# Side-chain swaps in a minibinder against a TlpA family protein

The target was a TlpA family protein disulfide reductase from Gammaproteobacteria.

Target sequence: MKLLILIVFMAFWLTGCTQPGDELPGAGQWRVINYWAIWCAPCREEIPELNALDDRTELMVFAVNYDGQNGEALQAQAAEMGITFTLLEQDPGATLGVERPRVLPTTLLVNPQGAVTDTLVGPQTLESLLTVWRGRSER

Starting binder sequence: SLKEETLKILYIMLYIEIKRLITLLKMLYFLRKRIKAAGEGRAGRRKKEEEKKLIKRIKIQIIKVIIVIKLIIFVKNQD

This is the structural model for those sequences.
């Protein structure tokens, strides 16, 4: 009886802990990875430009919280910042072969094959990102 | 007694499962705020898919809470 209860508890906990791999979504498409934090004023100023990029273009924009926030805290901070693009709960840097940035904001451009083609330090605009992307994607 | 120790563990489990459920419900609240901000464009459609996944997680968590409650009732009814 008691061993069975423990086994049932362990089984239910295990099913609740499984999740898909943490691969970067959007393979086969150009992607923009934006590192941000709640304390970062220039991040807050550029976010409307990134919202527009994600909504108006074929580029998929992803947000990576520099402080490693996840779950409820991540959702609350993203809402406060006005982020409407997709939130990543884990830093994809290891998968992409890049180190954690030292300066915020930092924006990565990732090609359809998953390679980082550009690292842009400092706040970006819709036009600055489109200019870099068009220069890469014409090949 | 052994019954009392088992119930103590089950009440701790119930508390943990309820806290997890509350966390998921708060995540849903903030996600819905971001859906409203995104509108009906491409970003809004992606957020709706995230909402569906989160609702599934909440349903599973509710079932876990119910199971722990049923275990508590079962143990309390034993001699």
């Amino acid at each position: 009886m008691k061993l069975l209860i423990l086994i049932v508890f362990m089984a239910f906990w295990l099913t609740g802990c499984t999740q898909p791999g943490d691969e970067l979504p959007g393979a086969g498409q150009w992607r923009v990875i934006n590192y941000w934090a709640i304390w970062c004023a220039p991040c807050r100023e550029e976010i409307p430009e990134l919202n527009a990029l994600d909504d108006r273009t074929e580029l998929m924009v992803f947000a990576v919280n520099y402080d490693g926030q996840n779950g409820e805290a991540l959702q609350a901070q993203a809402a406060e910042m006005g982020i409407t693009f997709t939130l990543l709960e884990q830093d994809p840097g290891a998968t992409l072969g890049v180190e954690r940035p030292r300066v915020l904001p930092t924006t990565l451009l990732v090609n359809p094959q998953g390679a980082v083609t550009d690292t842009l330090v400092g706040p970006q605009t819709l036009e600055s990102l489109l200019t870099v992307w068009r220069g890469r994607s014409e090949r | 007694s052994l019954k009392e120790e088992t119930l103590k563990i089950l009440y701790i489990m119930l508390y943990i499962e309820i806290k997890r459920l509350i966390t998921l419900l708060k995540m849903l609240y903030f996600l819905r705020k971001r859906i409203k901000a995104a509108g009906e464009g491409r970003a809004g459609r992606r957020k709706k898919e995230e909402e569906k996944k989160l609702i599934k997680r909440i349903k599973i968590q509710i079932i876990k809470v119910i199971i722990v409650i049923k275990l508590i009732i079962f143990v309390k009814n034993q001699d």

All structures and binding effects described here were inferred by computation, not observed in experiments.

## K to Y at position 47

With K to Y at position 47, in the binder's second helix, predicted binding deteriorated versus the starting design. The lysine had hydrogen-bonded to the backbone of the target's loop residues T84 and F85 and rested against F85. The tyrosine variant could not be placed reliably, perhaps because a rigid ring fitted poorly beside this loop. The starting sequence remained the working design.

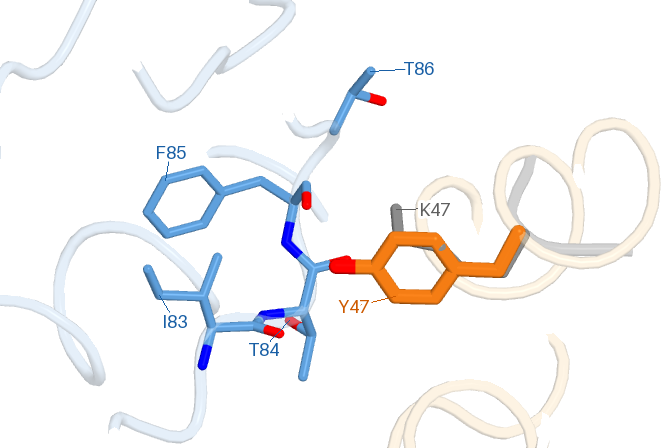
K to Y at position 47, overlaid on the earlier pose near I83, T84, F85 and T86, with the old side chain gray, the new one orange and target residues blue. The close-ups each come from a single predicted structure, whose polar contacts are dashed; the text goes by what most predictions agree on, which may be fewer bonds.

## K to L at position 47

Against the target, the K to L variant was predicted to perform far better than the working design. Leucine gave up the lysine's hydrogen bonds and packed against target T84, suggesting that a medium-sized nonpolar group suited this spot. Elsewhere, binder R42 gained a hydrogen bond to the target's D54 backbone and binder K64 met target W13, while binder L2 and I67 lost touch with target K2 and F12, respectively. This became the working design.

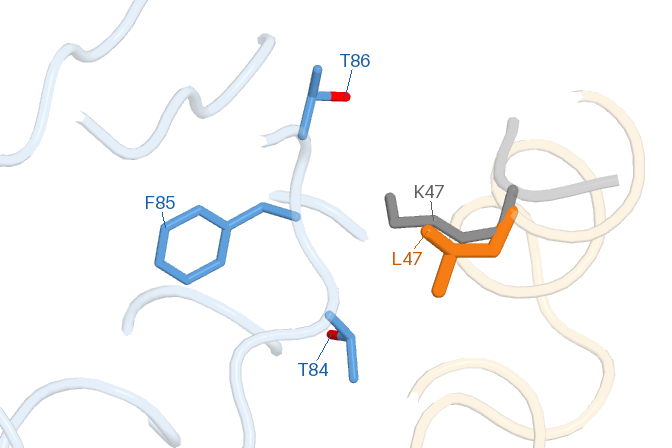
K to L at position 47, with target T84, F85 and T86.

## A to R at position 43

Swapping A to R at position 43, in the second helix, severely compromised predicted affinity. The alanine's backbone had hydrogen-bonded to target D55, and with arginine no dependable pose emerged. Despite the acidic target residues nearby, so close an approach probably left too little room for a long side chain. Alanine stayed.

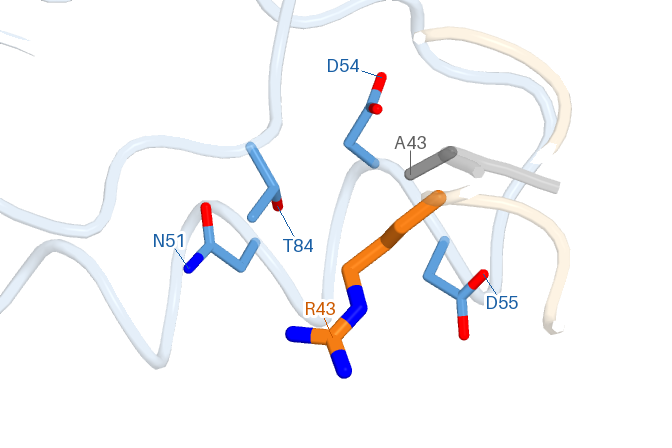
A to R at position 43, with target N51, D54, D55 and T84.

## R to Y at position 34

R to Y at position 34, in the first helix, led to a large loss of predicted affinity. The arginine had hydrogen-bonded to target Q75 and the backbone of I83 and F85, while lying against A78, A79 and L87. The variant had no trustworthy pose, plausibly because tyrosine could not replace a flexible side chain donating hydrogen bonds in several directions. Arginine was retained.

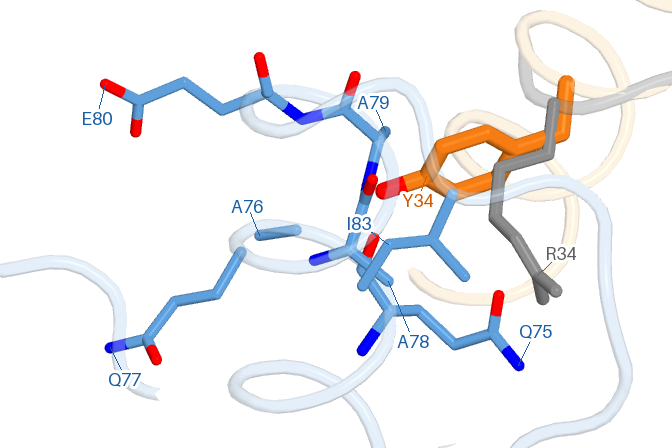
R to Y at position 34, overlaid on the earlier pose beside target Q75 through E80 and I83.

## I to T at position 22

The variant with I to T at position 22 was expected to bind much less tightly than the working design. This first-helix isoleucine had no lasting target contact, so the contacts did not explain why the pose became uncertain. A smaller, polar residue may have weakened the binder's own fold. The swap was dropped.

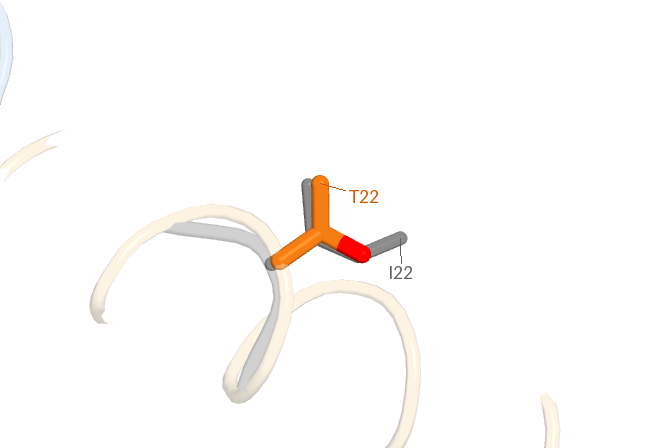
I to T at position 22, with no target residue near enough to draw.

## F to Y at position 30

With F to Y at position 30, in the first helix, predicted binding improved over the working design. Both rings lay against Q75, A76 and A79 of a target helix, so the contacts gave no clear reason for the gain. The hydroxyl may have suited the partly polar surroundings while preserving the aromatic packing. Y30 was carried forward.

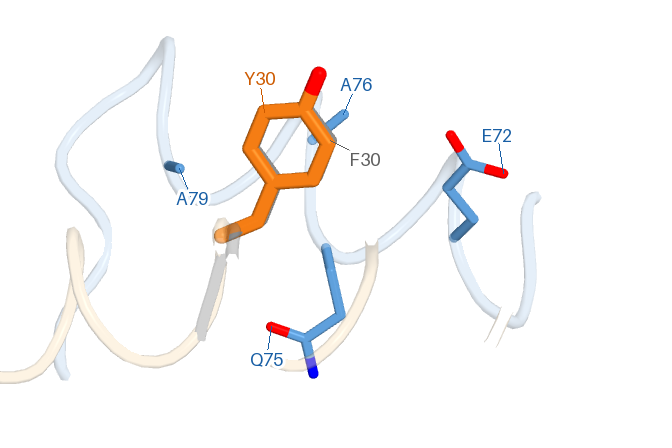
F to Y at position 30, with target E72, Q75, A76 and A79.

## T to V at position 6, T to E at position 23, A to G at position 43

Against the target, this triple variant was predicted to perform on par with the working design. Binder position 6 stayed clear of the target, and E23 grazed target G71 and E72 where threonine had grazed only E72. Glycine preserved the backbone hydrogen bond to target D55, consistent with small residues fitting at 43. Binder Y30 also reached target E72, but none of the swaps was kept.

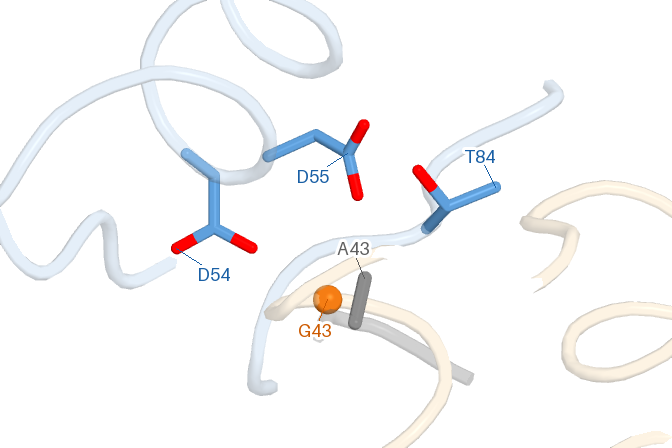
A to G at position 43, with target D54, D55 and T84.

## E to V at position 50

The E to V swap at position 50, in the second helix, sharply reduced predicted affinity. The glutamate had no persistent target contact, yet the valine variant could not be positioned with confidence. The contacts offered no explanation, although valine's branching close to the backbone is generally unfavorable in helices. Glutamate stayed.

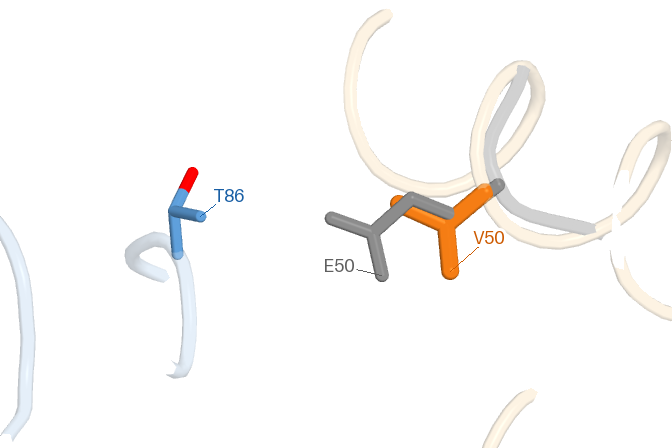
E to V at position 50, overlaid on the earlier pose beside target T86.

## L to F at position 71

L to F at position 71, late in the second helix, left predicted affinity about level. Leucine had made no regular target contact, whereas phenylalanine reached V8 and F9 in the target's hydrophobic N-terminal helix. That extra packing apparently added little, and the swap was not adopted.

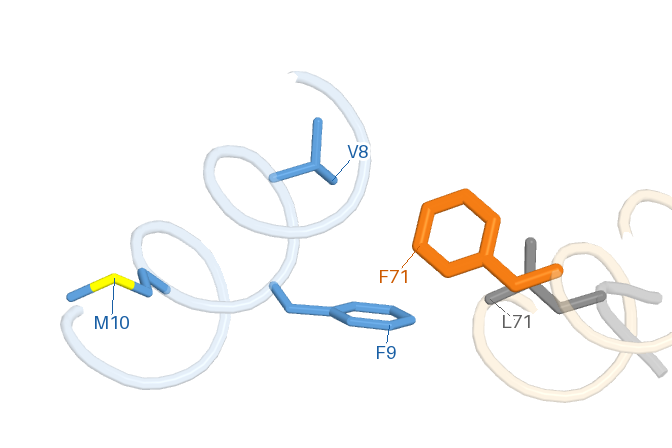
L to F at position 71, with target V8, F9 and M10.

## F to R at position 74

The variant with F to R at position 74 was expected to bind about as well as the working design. Near the end of the second helix, arginine met target M1 where phenylalanine had had no stable partner. Binder E17 and V68 also met target F12, and binder K64 hydrogen-bonded to target T15. These contacts brought no clear benefit, so F74 stayed.

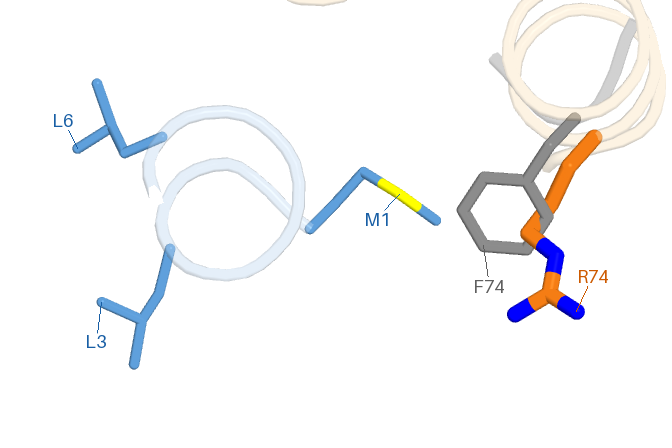
F to R at position 74, with target M1, L3 and L6.

## E to Q at position 17, R to Q at position 34, R to Y at position 42

With these three swaps, predicted binding deteriorated steeply versus the working design, and no reliable pose remained. Binder E17 had lacked a consistent partner, but R42 had hydrogen-bonded to the target's D54 and T57 backbone and, through its own backbone, to D55. Shortening R34 to a neutral glutamine plausibly broke its links to target Q75, I83 and F85, though no single swap could be blamed. All were discarded.

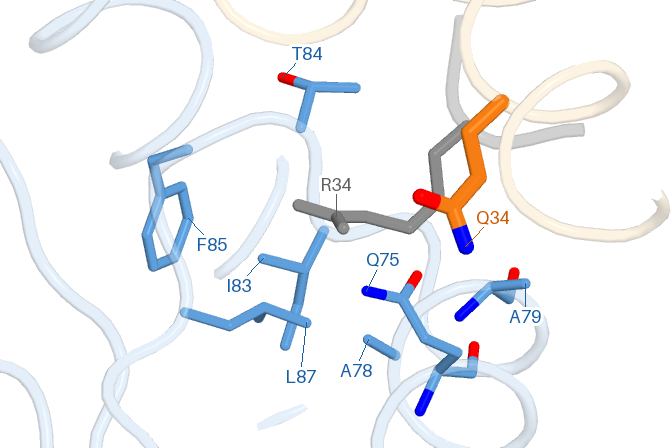
R to Q at position 34, overlaid on the earlier pose with target Q75, A78, A79, I83, T84, F85 and L87.

## E to A at position 17, M to R at position 27, K to R at position 64

Against the target, this variant was predicted to perform far worse than the working design. Binder position 17 still had no lasting contact. R27 kept methionine's packing on target G71 and E72, lost Q75 and formed a salt bridge with E89. R64 lay against target L14 and hydrogen-bonded to its backbone, where lysine had only brushed W13 and L14. The new polar bonds may not have repaid the lost methionine packing, but the cause was not isolated. The working design stood.

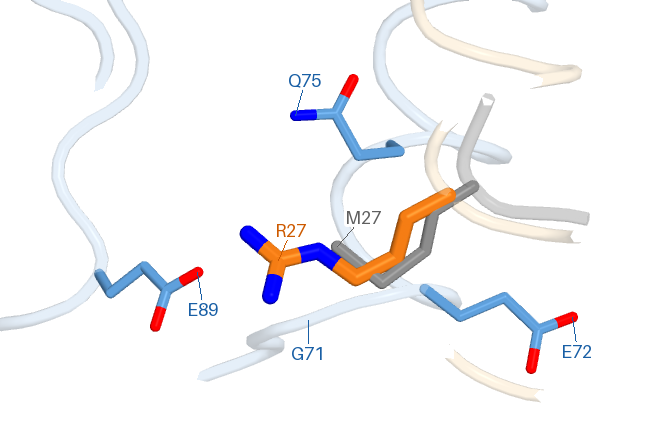
M to R at position 27, with target G71, E72, Q75 and E89.

## R to K at position 20, K to M at position 26, Y to I at position 30

Together, these first-helix swaps badly compromised predicted affinity and left the pose unresolved. Binder R20 had had no regular partner. Methionine could not reproduce K26's salt bridge with target E72, and isoleucine lacked the broad ring that had covered target Q75, A76 and A79. Either loss could have mattered, and the set was rejected.

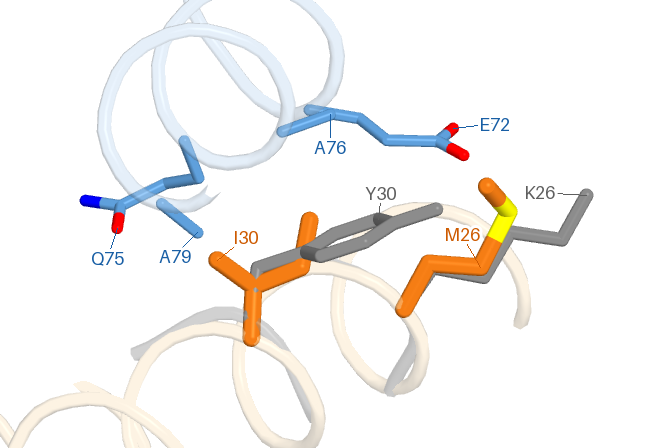
Y to I at position 30 and K to M at position 26, overlaid on the earlier pose with target E72, Q75, A76 and A79.

## E to V at position 17

E to V at position 17, in the first helix, gave roughly unchanged predicted affinity. Valine touched target L14, where glutamate had had no steady partner, and binder I67 met target W13. Once again, added packing on the target's N-terminal stretch seemed to count for little. E17 was kept.

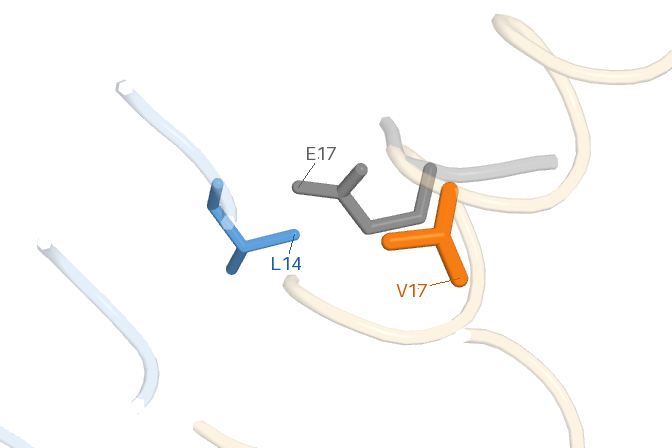
E to V at position 17, with target L14.

## R to K at position 34, A to Q at position 37, I to Q at position 67

This variant was expected to bind far less tightly than the working design, and its placement was uncertain. Binder A37 had only skimmed target T84, and I67 had no enduring contact. Lysine kept R34's charge but lacked the broad guanidinium group suited to bridging target Q75, I83 and F85. That was a likely cause, though the other swaps may have contributed. None was kept.

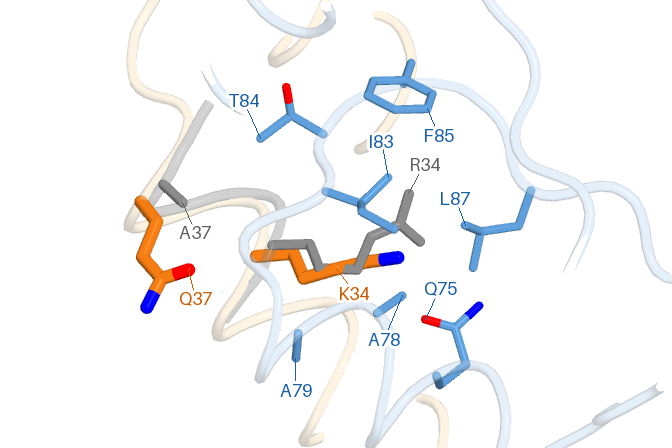
R to K at position 34 and A to Q at position 37, overlaid on the earlier pose with target Q75, A78, A79, I83, T84, F85 and L87.

## A to S at position 43

With A to S at position 43, predicted binding improved over the working design. Serine kept alanine's backbone hydrogen bond to target D55, packed against that residue, and added hydrogen bonds to D54 and the D55 backbone. Binder R42 lost its bond to the D54 backbone. A small hydroxyl apparently satisfied this acidic patch without the crowding suspected for arginine. S43 joined the working design.

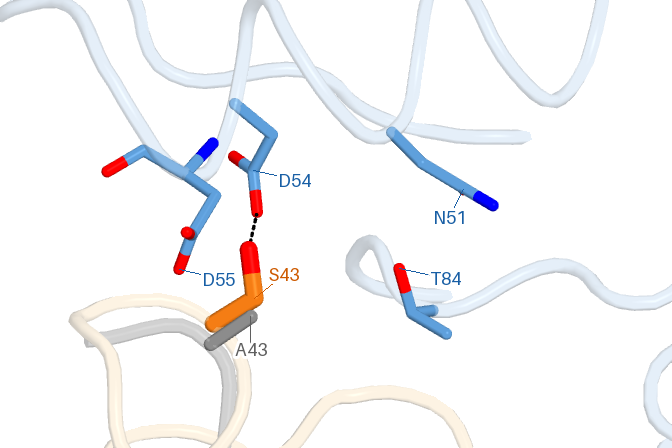
A to S at position 43, with target N51, D54, D55 and T84.

## R to E at position 20, A to K at position 37, E to Q at position 50

Against the target, this variant was predicted to perform better than the working design. Binder position 20 remained without a steady partner. K37 lay along target G82 and T84, where alanine had just skimmed T84, and Q50 hydrogen-bonded to target T86, which glutamate had only grazed. The pose shifted, bringing binder M13 onto target F9 and F12 and letting binder R46 hydrogen-bond to the target's D54 backbone. Fuller engagement of the loop may have helped, but no swap could be credited alone. All three were carried forward.

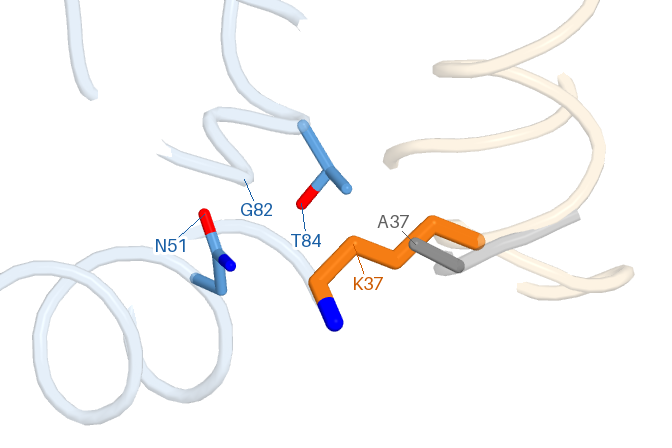
A to K at position 37, with target N51, G82 and T84.

## M to F at position 13, R to D at position 42, L to I at position 47

These swaps greatly weakened predicted affinity, leaving no credible pose. Binder M13 had rested on target F9 and F12, R42 on target D55 with a backbone hydrogen bond, and L47 on target T84. Aspartate may have been repelled by the target's D54 and D55, while the stiffer phenylalanine or differently branched isoleucine may have disturbed packing. Their effects could not be separated, and all were dropped.

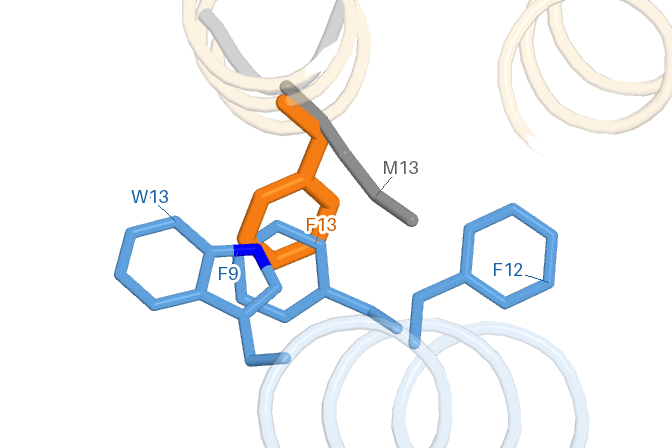
M to F at position 13, overlaid on the earlier pose with target F9, F12 and W13.

## The final design and what the predictions favored

The best design carried E20, Y30, K37, S43, L47 and Q50 as its changes. It had a confidently modelled interface and was predicted to bind far better than the starting design.

Final binder sequence: SLKEETLKILYIMLYIEIKELITLLKMLYYLRKRIKKAGEGRSGRRLKEQEKKLIKRIKIQIIKVIIVIKLIIFVKNQD

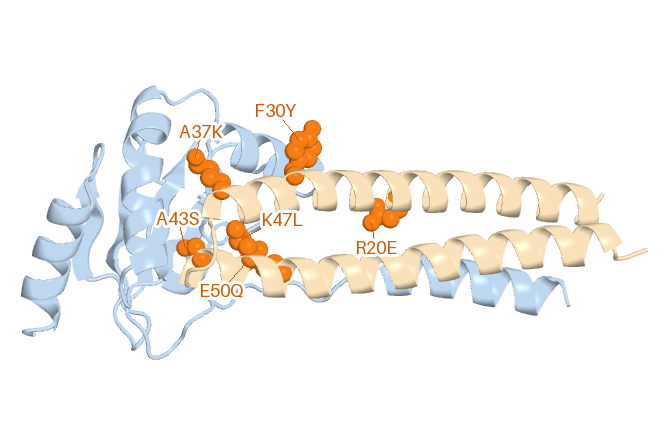
The final complex, with the target pale blue, the binder pale orange and side chains that differ from the start as orange spheres.

On the target helix from E72 to A79, the predictions favored the binder's R34, which also tied into the neighboring loop backbone, and an aromatic ring at 30, preferably tyrosine. Binder K26 paired with target E72, and M27 packed alongside. Along the target's G82 to T86 loop, they favored leucine at 47, with K37 and Q50 supported only as part of a combined change. At the target's acidic D54 and D55, they favored a small hydrogen-bonding serine at 43, flanked by R42 and R46.

The predictions argued against replacing R34, or placing arginine at 43, tyrosine at 47, valine at 50 or threonine at 22. The last two showed that residues with little target contact could still matter. Swaps that mainly added contacts with the target's hydrophobic N-terminal stretch brought no clear predicted gain.